The target is the cyclic diguanosine monophosphate-binding protein from Kangiella.

Target sequence: MNSERRQFTRVPISAKALIEHNGKQHTAKVVDISLNGAHLRTEVSLKKDSNIQLQIIFDELSPPIHMLAKVVYHKDQDYGVECQEIDLDSMLHLRSMLTLYNNDPETIHQESQALWERNTQGSD

Starting nanobody, numbered sequentially along the chain: QVQLQESGGGLVQAGGSLRLSCAASGSTFSTYPMGWYRQAPGKEREFVATISTYGLTLYADSVKGRFTISRDNAKNTVYLQMNSLKPEDTAVYYCAVISKRYLGGGGAVDYWGQGTQVTVSS

Predicted starting complex, target first:
């Protein structure tokens, strides 16, 4: 039984990302993404456990998704990042994109509600 | 600084409808996500609905399909249309300004309203 280890659906979505790290901005490609993280491909060297400010851009007419993320894995140019902070606008935008590409809106809805409740419960 | 004033609460029979309003004073309302929470007697305050700055919404399962959150940025007002009300919806309803910067580790609400009582009789 792994009900306490909530998993977030990963969806292959080709998107551009901008990484701000140590005051410098770099480009990356999103390979896949979930409500809780992303797989990025980039030539910039990122240290495991470092925090990066991430902007995910699905198109130039939409607002970017803003996320503070931690590097949790890397191999060559591939990096796994885990979401540390995401504002509500970005979270709901990301949910919309995942729902569109995953074609399973109920699963994505449950994940977004769980993430929302986890982040706000107990502090009030 | 933002001040929030809820209105539209009251007593209503089960199956009825109410529309809550929350007027915000102060700075740039249109740049903040907004939410509704509720607290029944003896229970913890719970999430009801939220709306992003550009109109995307999220609802608690207990109210999905019955409640609709909306906003009017020209009037600095957020609304909660509550249909098919049940006695279980009885609570004080709070308007909230949602923090732009933080969803993790607590403190997602920057400002709370004073609350408005909703009572649903059977």
């Amino acid at each position: 039984m792994n009900s306490e280890r909530r998993q977030f659906t990963r969806v292959p979505i080709s998107a551009k990302a901008l990484i701000e790290h140590n005051g410098k901005q770099h480009t990356a490609k999103v390979v896949d993404i979930s409500l809780n993280g992303a797989h990025l491909r980039t030539e910039v060297s990122l240290k495991k456990d470092s925090n990066i400010q991430l902007q995910i851009i699905f198109d130039e007419l939409s607002p970017p998704i803003h996320m503070l993320a931690k590097v949790v894995y890397h191999k060559d140019q591939d990096y796994g990042v885990e979401c540390q902070e995401i504002d509500l606008d970005s979270m709901l935008h990301l949910r919309s994109m995942l729902t569109l590409y995953n074609n399973d809106p109920e699963t994505i809805h449950q994940e977004s509600q769980a993430l929302w409740e986890r982040n706000t419960q107990g502090s009030d | 600084q933002v001040q929030l004033q809820e209105s539209g609460g009251g007593l209503v029979q089960a199956g009825g409808s109410l529309r809550l309003s929350c007027a915000a004073s102060g700075s740039t309302f249109s740049t903040y996500p907004m939410g509704w929470y509720r607290q029944a007697p003896g229970k913890e305050r719970e999430f009801v609905a939220t709306i992003s700055t550009y109109g995307l919404t999220l609802y608690a399962d207990s109210v999905k399909g019955r409640f609709t959150i909306s906003r009017d940025n020209a009037k600095n007002t957020v609304y909660l249309q509550m249909n098919s009300l049940k006695p279980e919806d009885t609570a004080v309803y709070y308007c909230a300004v949602i923090s732009k910067r933080y969803l993790g580790g607590g403190g997602a609400v920057d400002y709370w309203g004073q609350g408005t009582q909703v009572t649903v009789s059977s």

All structures and binding outcomes here are computed predictions, and none comes from an experiment.

What verdict describes the predicted effect of Y54I/L58F/Y102F on binding? Decline. In the starting binder, Y54 of CDR2 rests against target P63, D89 and H93, L58 of the same loop meets target W116, and Y102 of CDR3 lies on target E85. The candidate cannot be placed reliably on the target, so its new contacts are unknown and no single mutation can be blamed. The starting design remains the running best.

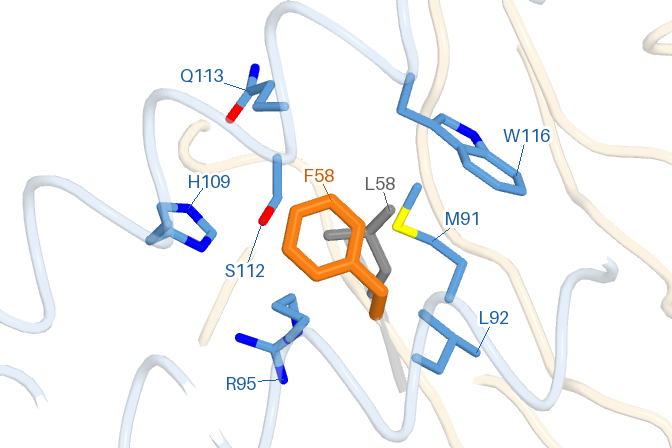
L58F, with the old side chain in gray, the new one in orange, and target residues including L92, R95 and W116 in blue. The close-ups each come from a single predicted structure, whose polar contacts are dashed; the text counts only contacts that most of the models share.

Is the binder improved by Y54T/L58S? It appears not; predicted binding worsens. Both CDR2 side chains become small and polar, and no dependable pose emerges. Losing nonpolar surface against target P63, H93 and W116 is a plausible cost, though the two mutations cannot be judged separately. Neither is kept.

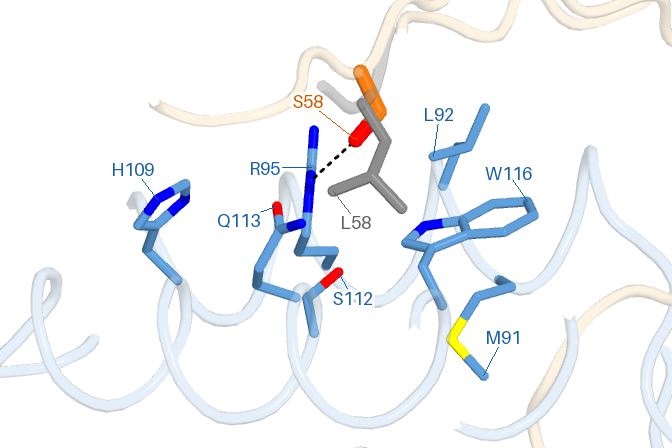
L58S beside target M91, L92, R95, Q113 and W116.

Suppose A108D were present. Would the nanobody be expected to bind more poorly? No, about as well as before. Binder A108, in CDR3, only grazes target T120 and S123, and the aspartate only grazes target N119. With so little contact, the new charge seems to have little to gain or disturb. The running best is unchanged.

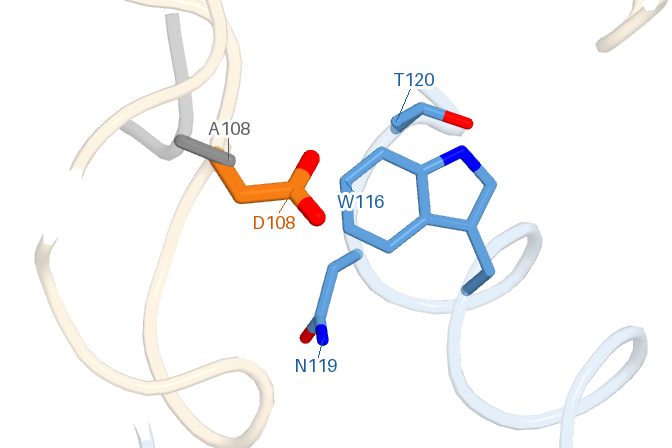
A108D near target W116, N119 and T120.

Does I98L/G106D improve predicted binding, or is it a liability? It is a liability. In CDR3, I98 leans on target W116, while G106 brushes target N119. Leucine branches differently from isoleucine, and aspartate adds charge while restricting a flexible backbone. Either could matter, but the candidate has no trustworthy pose to show which, and both mutations are dropped.

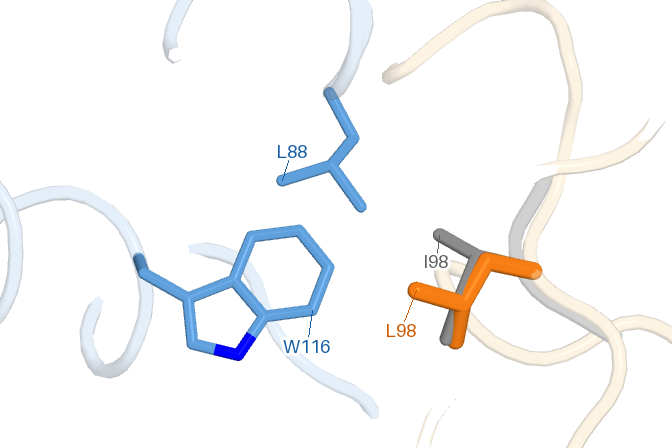
I98L with target L88 and W116.

What is the modelled consequence of T53E? Decline. Binder T53, in CDR2, sits against target D89 and hydrogen bonds to it through both backbone and side chain. The candidate's pose is uncertain, but glutamate removes the hydroxyl and would bring a negative charge toward that aspartate, so repulsion is a reasonable inference. Threonine stays.

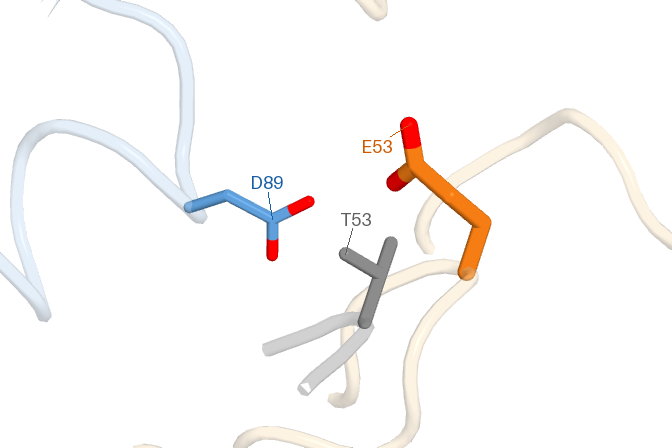
T53E next to target D89.

Is the binder improved by Y102R/G104L? It appears so; predicted binding strengthens. In CDR3, R102 lies against target E85 as the tyrosine does, and L104, like the glycine, only skims target Q84 and N119. Elsewhere, binder L58 gains contact with target Q113. Arginine may suit its acidic neighbor, but no salt bridge is seen, and these modest changes do not clearly explain the gain. The candidate becomes the running best.

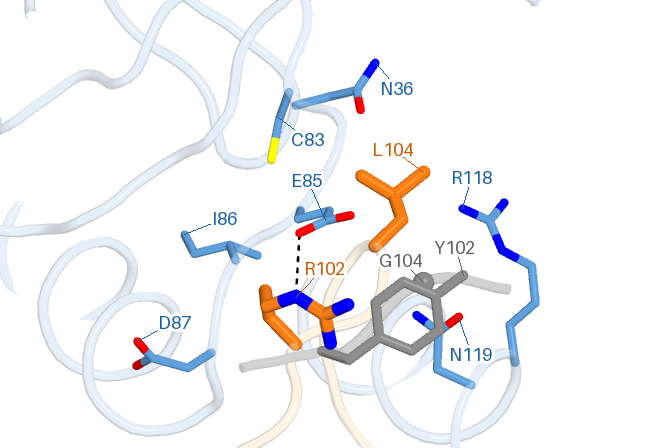
Y102R/G104L among target residues including C83, E85, I86 and N119.

Suppose G105R were added. Would the result be a poorer binder? No, it is predicted to be a better one. The CDR3 glycine lightly touches target N119, and the arginine lightly touches both that residue and target Q84. Framework D61 of the binder also gains a backbone hydrogen bond to target Q113. The benefit may therefore be indirect, since the arginine's own contacts explain little. G105R is carried forward.

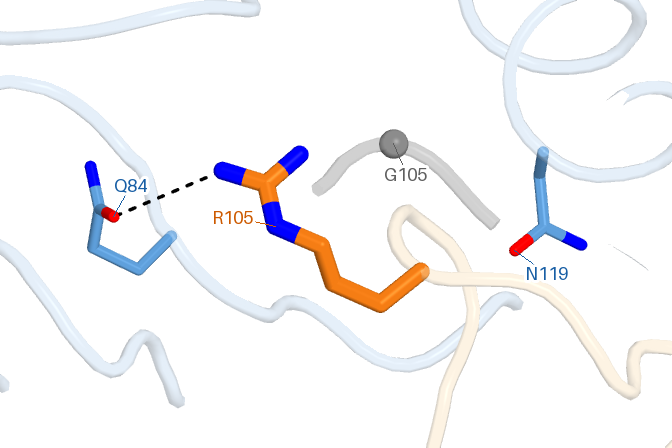
G105R near target Q84 and N119, with the old binder laid onto the new pose.

Does Y54I/L103K/A108H help predicted binding, or is it a liability? It is a serious liability. Binder Y54 rests on target P63 and D89, whereas I54 hardly reaches D89. In CDR3, A108 contacts target W116, but H108 only skirts target S123 and D124. Binder K103 makes glancing contact with target Q84, E85 and I86, where the leucine has no steady partner. Binder S52 gains a hydrogen bond to target D89, while binder I98 loses target L88. Looser packing overall may explain the result, and the running best stands.

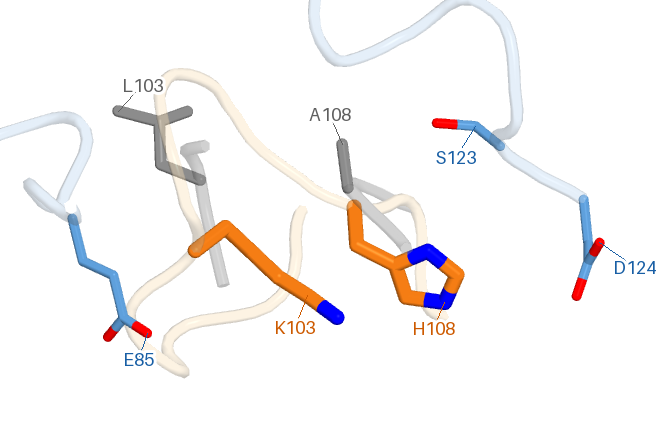
L103K/A108H with target E85, S123 and D124, the old binder superposed on the new pose.

Which word sums up the predicted effect of R102F/L103K/A108H? Improvement. In the running best, neither R102 nor L103 holds a steady contact. The pose now shifts, and binder F102 nestles among target I86, D87, L88, M91 and W116, its backbone hydrogen bonding to that of I86. Binder H108 keeps the alanine's contact with target W116 and adds N119 and T120, while binder K103 stays peripheral. In CDR2, S52 gains target L88 and a hydrogen bond to D89, although binder T53 and Y54 give up some contacts.

The previous candidate shares L103K/A108H, so the contrast points to gaining F102, keeping Y54, or both. An aromatic ring plausibly suits this largely nonpolar patch better than a charged arginine. All three mutations enter the running best.

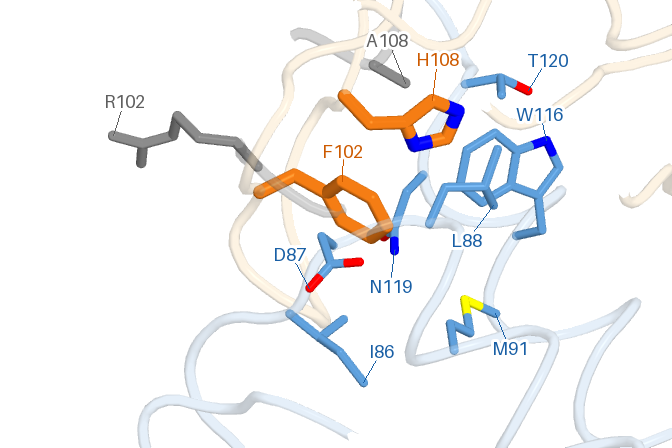
R102F/A108H with target residues including I86, L88, M91, W116 and T120.

Is this binder improved by R105F? It appears not; predicted binding worsens sharply. Binder R105 hydrogen bonds to target N36, despite lying near the like charge of target R118. Phenylalanine instead settles against target C83, I86, L115 and N119, and the pose moves. Some CDR2 contacts return, but binder F102 loses its backbone bond to target I86 and its contact with L88. The new packing seems to come at the expense of more useful interactions, so R105 is retained.

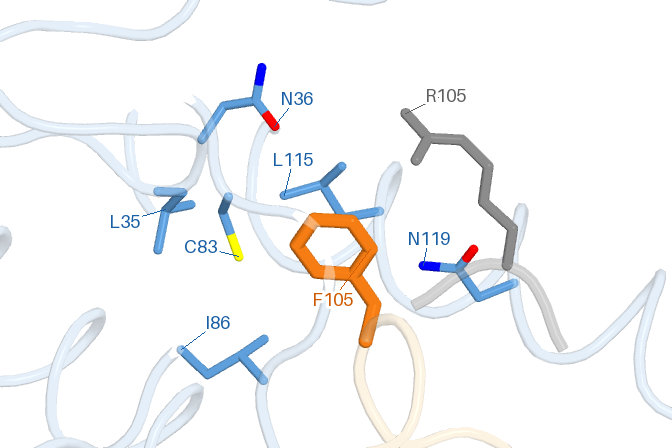
R105F with target N36, C83, I86, L115 and N119, the old binder overlaid on the new pose.

Suppose T53D/F102S/R105H were present. Would the model predict a poorer binder? Yes, a far poorer one. No reliable pose is found, so only the old contacts offer clues. Aspartate replaces a hydrogen bond donor to target D89 with a like charge, serine removes the ring lying among target I86, L88, M91 and W116, and histidine may be too short to reach target N36. Their shares of the loss are unknown, and none is kept.

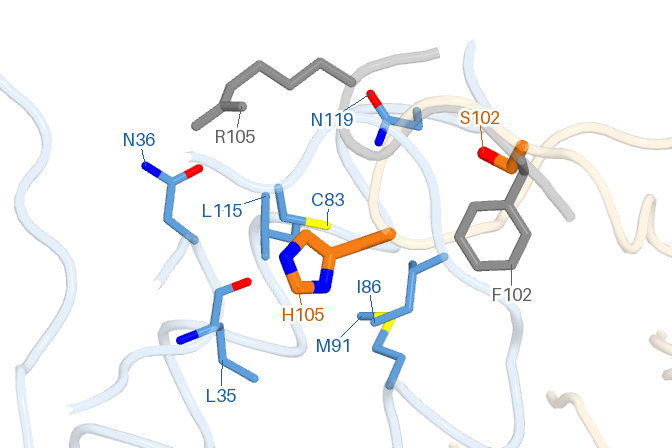
F102S/R105H near target N36, I86, M91 and L115, with the candidate laid onto the earlier pose.

Does R101I improve computed binding, or is it a liability? It is a major liability. Binder R101, in CDR3, makes only faint contacts with target Q53, M67, L68, E85, I86 and D87, whereas isoleucine sits directly against E85. The contacts alone do not account for so large a drop. One inference is that a positive charge near the acidic target residues E85 and D87 matters even without close packing. The arginine stays.

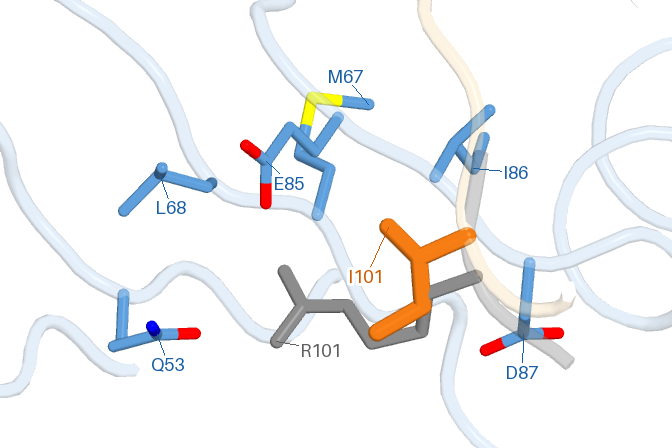
R101I with target Q53, M67, L68, E85, I86 and D87.

What verdict fits the predicted effect of T53D/Y54H/G106F? Decline, and a steep one. Binder T53 hydrogen bonds to target D89, whereas D53 puts a negative charge beside it. Binder H54 keeps the tyrosine's contact with target D89 and hydrogen bonds to it, and binder F106 reaches target D124 where the glycine only brushes N119. Meanwhile, binder L104 loses its backbone bond to target Q84, and binder R105 its bond to target N36. Repulsion at position 53 would agree with T53E, though the CDR3 losses may also count. The candidate is set aside.

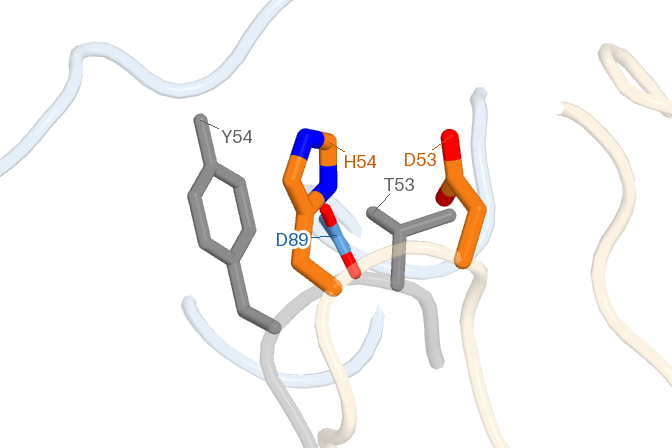
T53D/Y54H beside target D89.

Is the binder improved by L58W/G106R? It appears not; modelled binding is much worse. Binder L58 contacts target W116, and tryptophan spreads further, over target L92, R95, H109, S112 and Q113. Binder R106, like the glycine, scarcely meets target N119. However, binder S52 loses target L88, binder I98 loses target W116, and binder Y59 loses its backbone bond to target Q113. The bulky ring may push its neighbors out of place, although G106R cannot be cleared. Neither mutation is adopted.

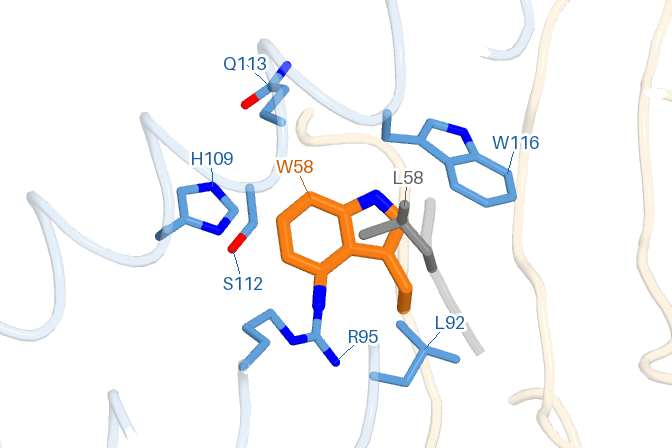
L58W with target L92, R95, H109, S112, Q113 and W116.

Suppose the binder carried L104Y/H108S. Would weaker binding be expected? Yes, much weaker. In the running best, L104 fits against target N36, C83 and L115, with backbone hydrogen bonds to target Q84 and N119, while binder H108 covers target W116, N119 and T120. The candidate has no convincing pose. Tyrosine may be too large for the leucine's site, and serine may leave the histidine's surface uncovered, but neither is tested alone. The running best holds.

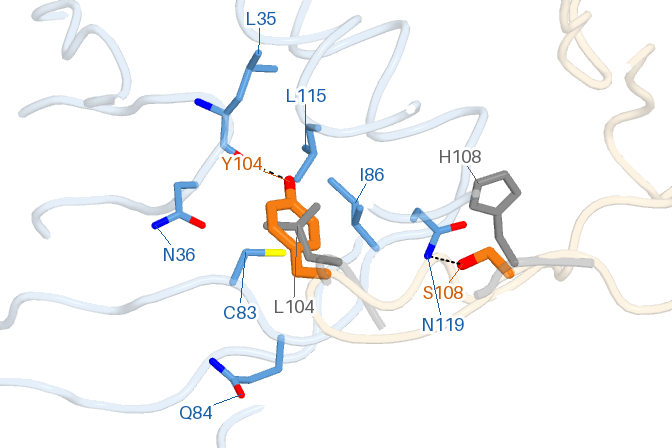
L104Y/H108S with target residues including N36, C83, Q84, L115 and N119.

Does M34F improve binding, or is it a liability? It is predicted to improve binding. Neither methionine nor phenylalanine at this CDR1 position makes steady contact with the target, yet binder R105 gains a salt bridge to target E82. This position usually faces a nanobody's core, so the ring might adjust how the loops are supported, though direct contacts offer no explanation. M34F joins the running best.

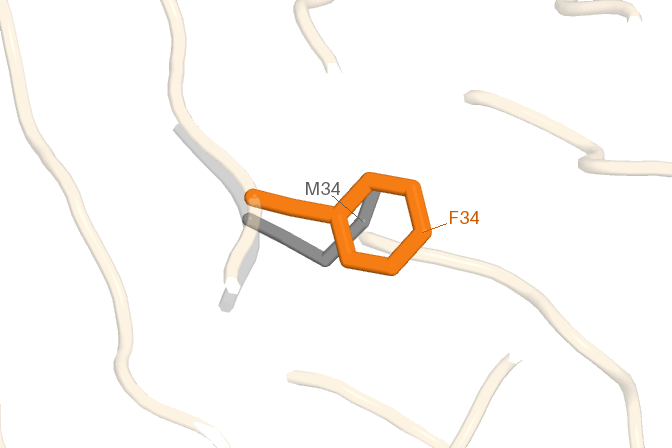
M34F, with no target residue close enough to be drawn.

What is the predicted result of L104W/G107H/H108Q? Decline, by a wide margin. Binder W104 keeps target C83 and L115 and adds L35, M91 and a hydrogen bond to N36, but lacks the leucine's backbone bonds to target Q84 and N119. Binder H107 bonds to the backbone of target S123, where the glycine makes only passing contacts nearby. Binder Q108 keeps just target W116 of the histidine's partners, and binder R105 loses its links to target N36 and E82. The loop appears to trade well-placed polar bonds for bulk, and the mutations are not kept.

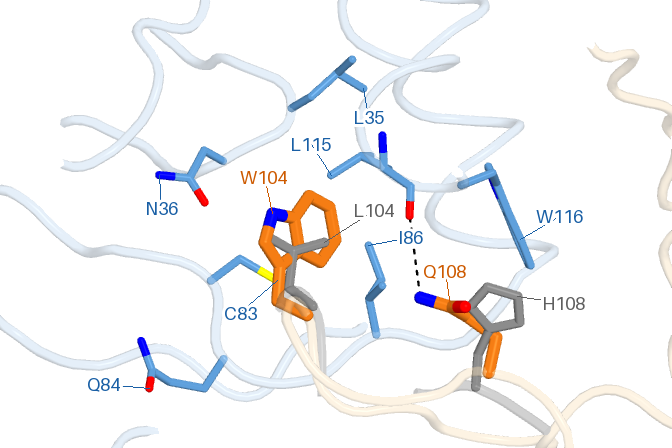
L104W/H108Q with target residues including L35, N36, C83, L115 and W116.

The best design overall is the one obtained with M34F. Relative to the start it carries M34F/Y102F/L103K/G104L/G105R/A108H, and it is predicted to bind far better, with a confidently modelled interface.

Final sequence: QVQLQESGGGLVQAGGSLRLSCAASGSTFSTYPFGWYRQAPGKEREFVATISTYGLTLYADSVKGRFTISRDNAKNTVYLQMNSLKPEDTAVYYCAVISKRFKLRGGHVDYWGQGTQVTVSS

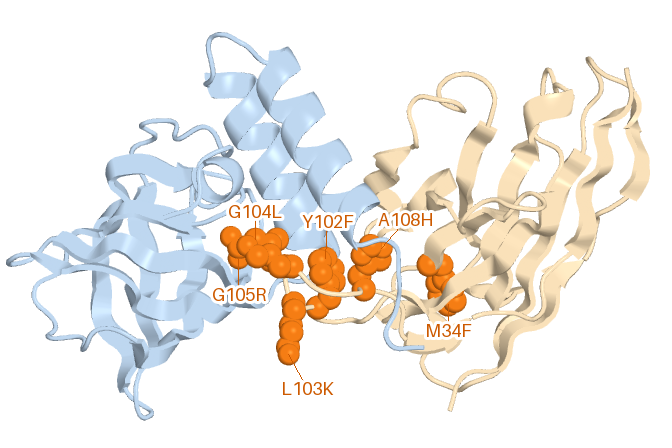
The final complex, with the target in pale blue, the binder in pale orange, and side chains that differ from the start as orange spheres.

The predictions favor a binder that covers target L88 and W116 with nonpolar surface. Binder P33, F47, T50, L58, I98 and F102 share this work, with L56 on neighboring target L92 and H108 spanning target W116, N119 and T120. Phenylalanine at 102 and histidine at 108 are favored in this setting, though they arrive together and each also appears in an earlier candidate that fares worse. Leucine at binder position 104 fits target C83 and L115, and the backbones of binder F102 and L104 pair with those of target I86 and Q84.

Around that patch, the predictions favor partners for the target's acidic residues. Binder S52 and T53 offer small hydroxyl side chains to target D89, with binder Y54 resting alongside. Arginines at binder positions 101 and 105 form salt bridges with target E85 and E82 respectively. Away from the interface, phenylalanine at binder position 34 appears to help indirectly.

The predictions disfavor an acidic residue at binder position 53 and hydrophobic replacements for R101 or R105. Less certainly, because the mutations come in groups, they disfavor replacing binder Y54 or L58 and putting a large aromatic ring at 104. A bigger side chain that touches more of the target is best avoided when the model shows it costing existing backbone hydrogen bonds.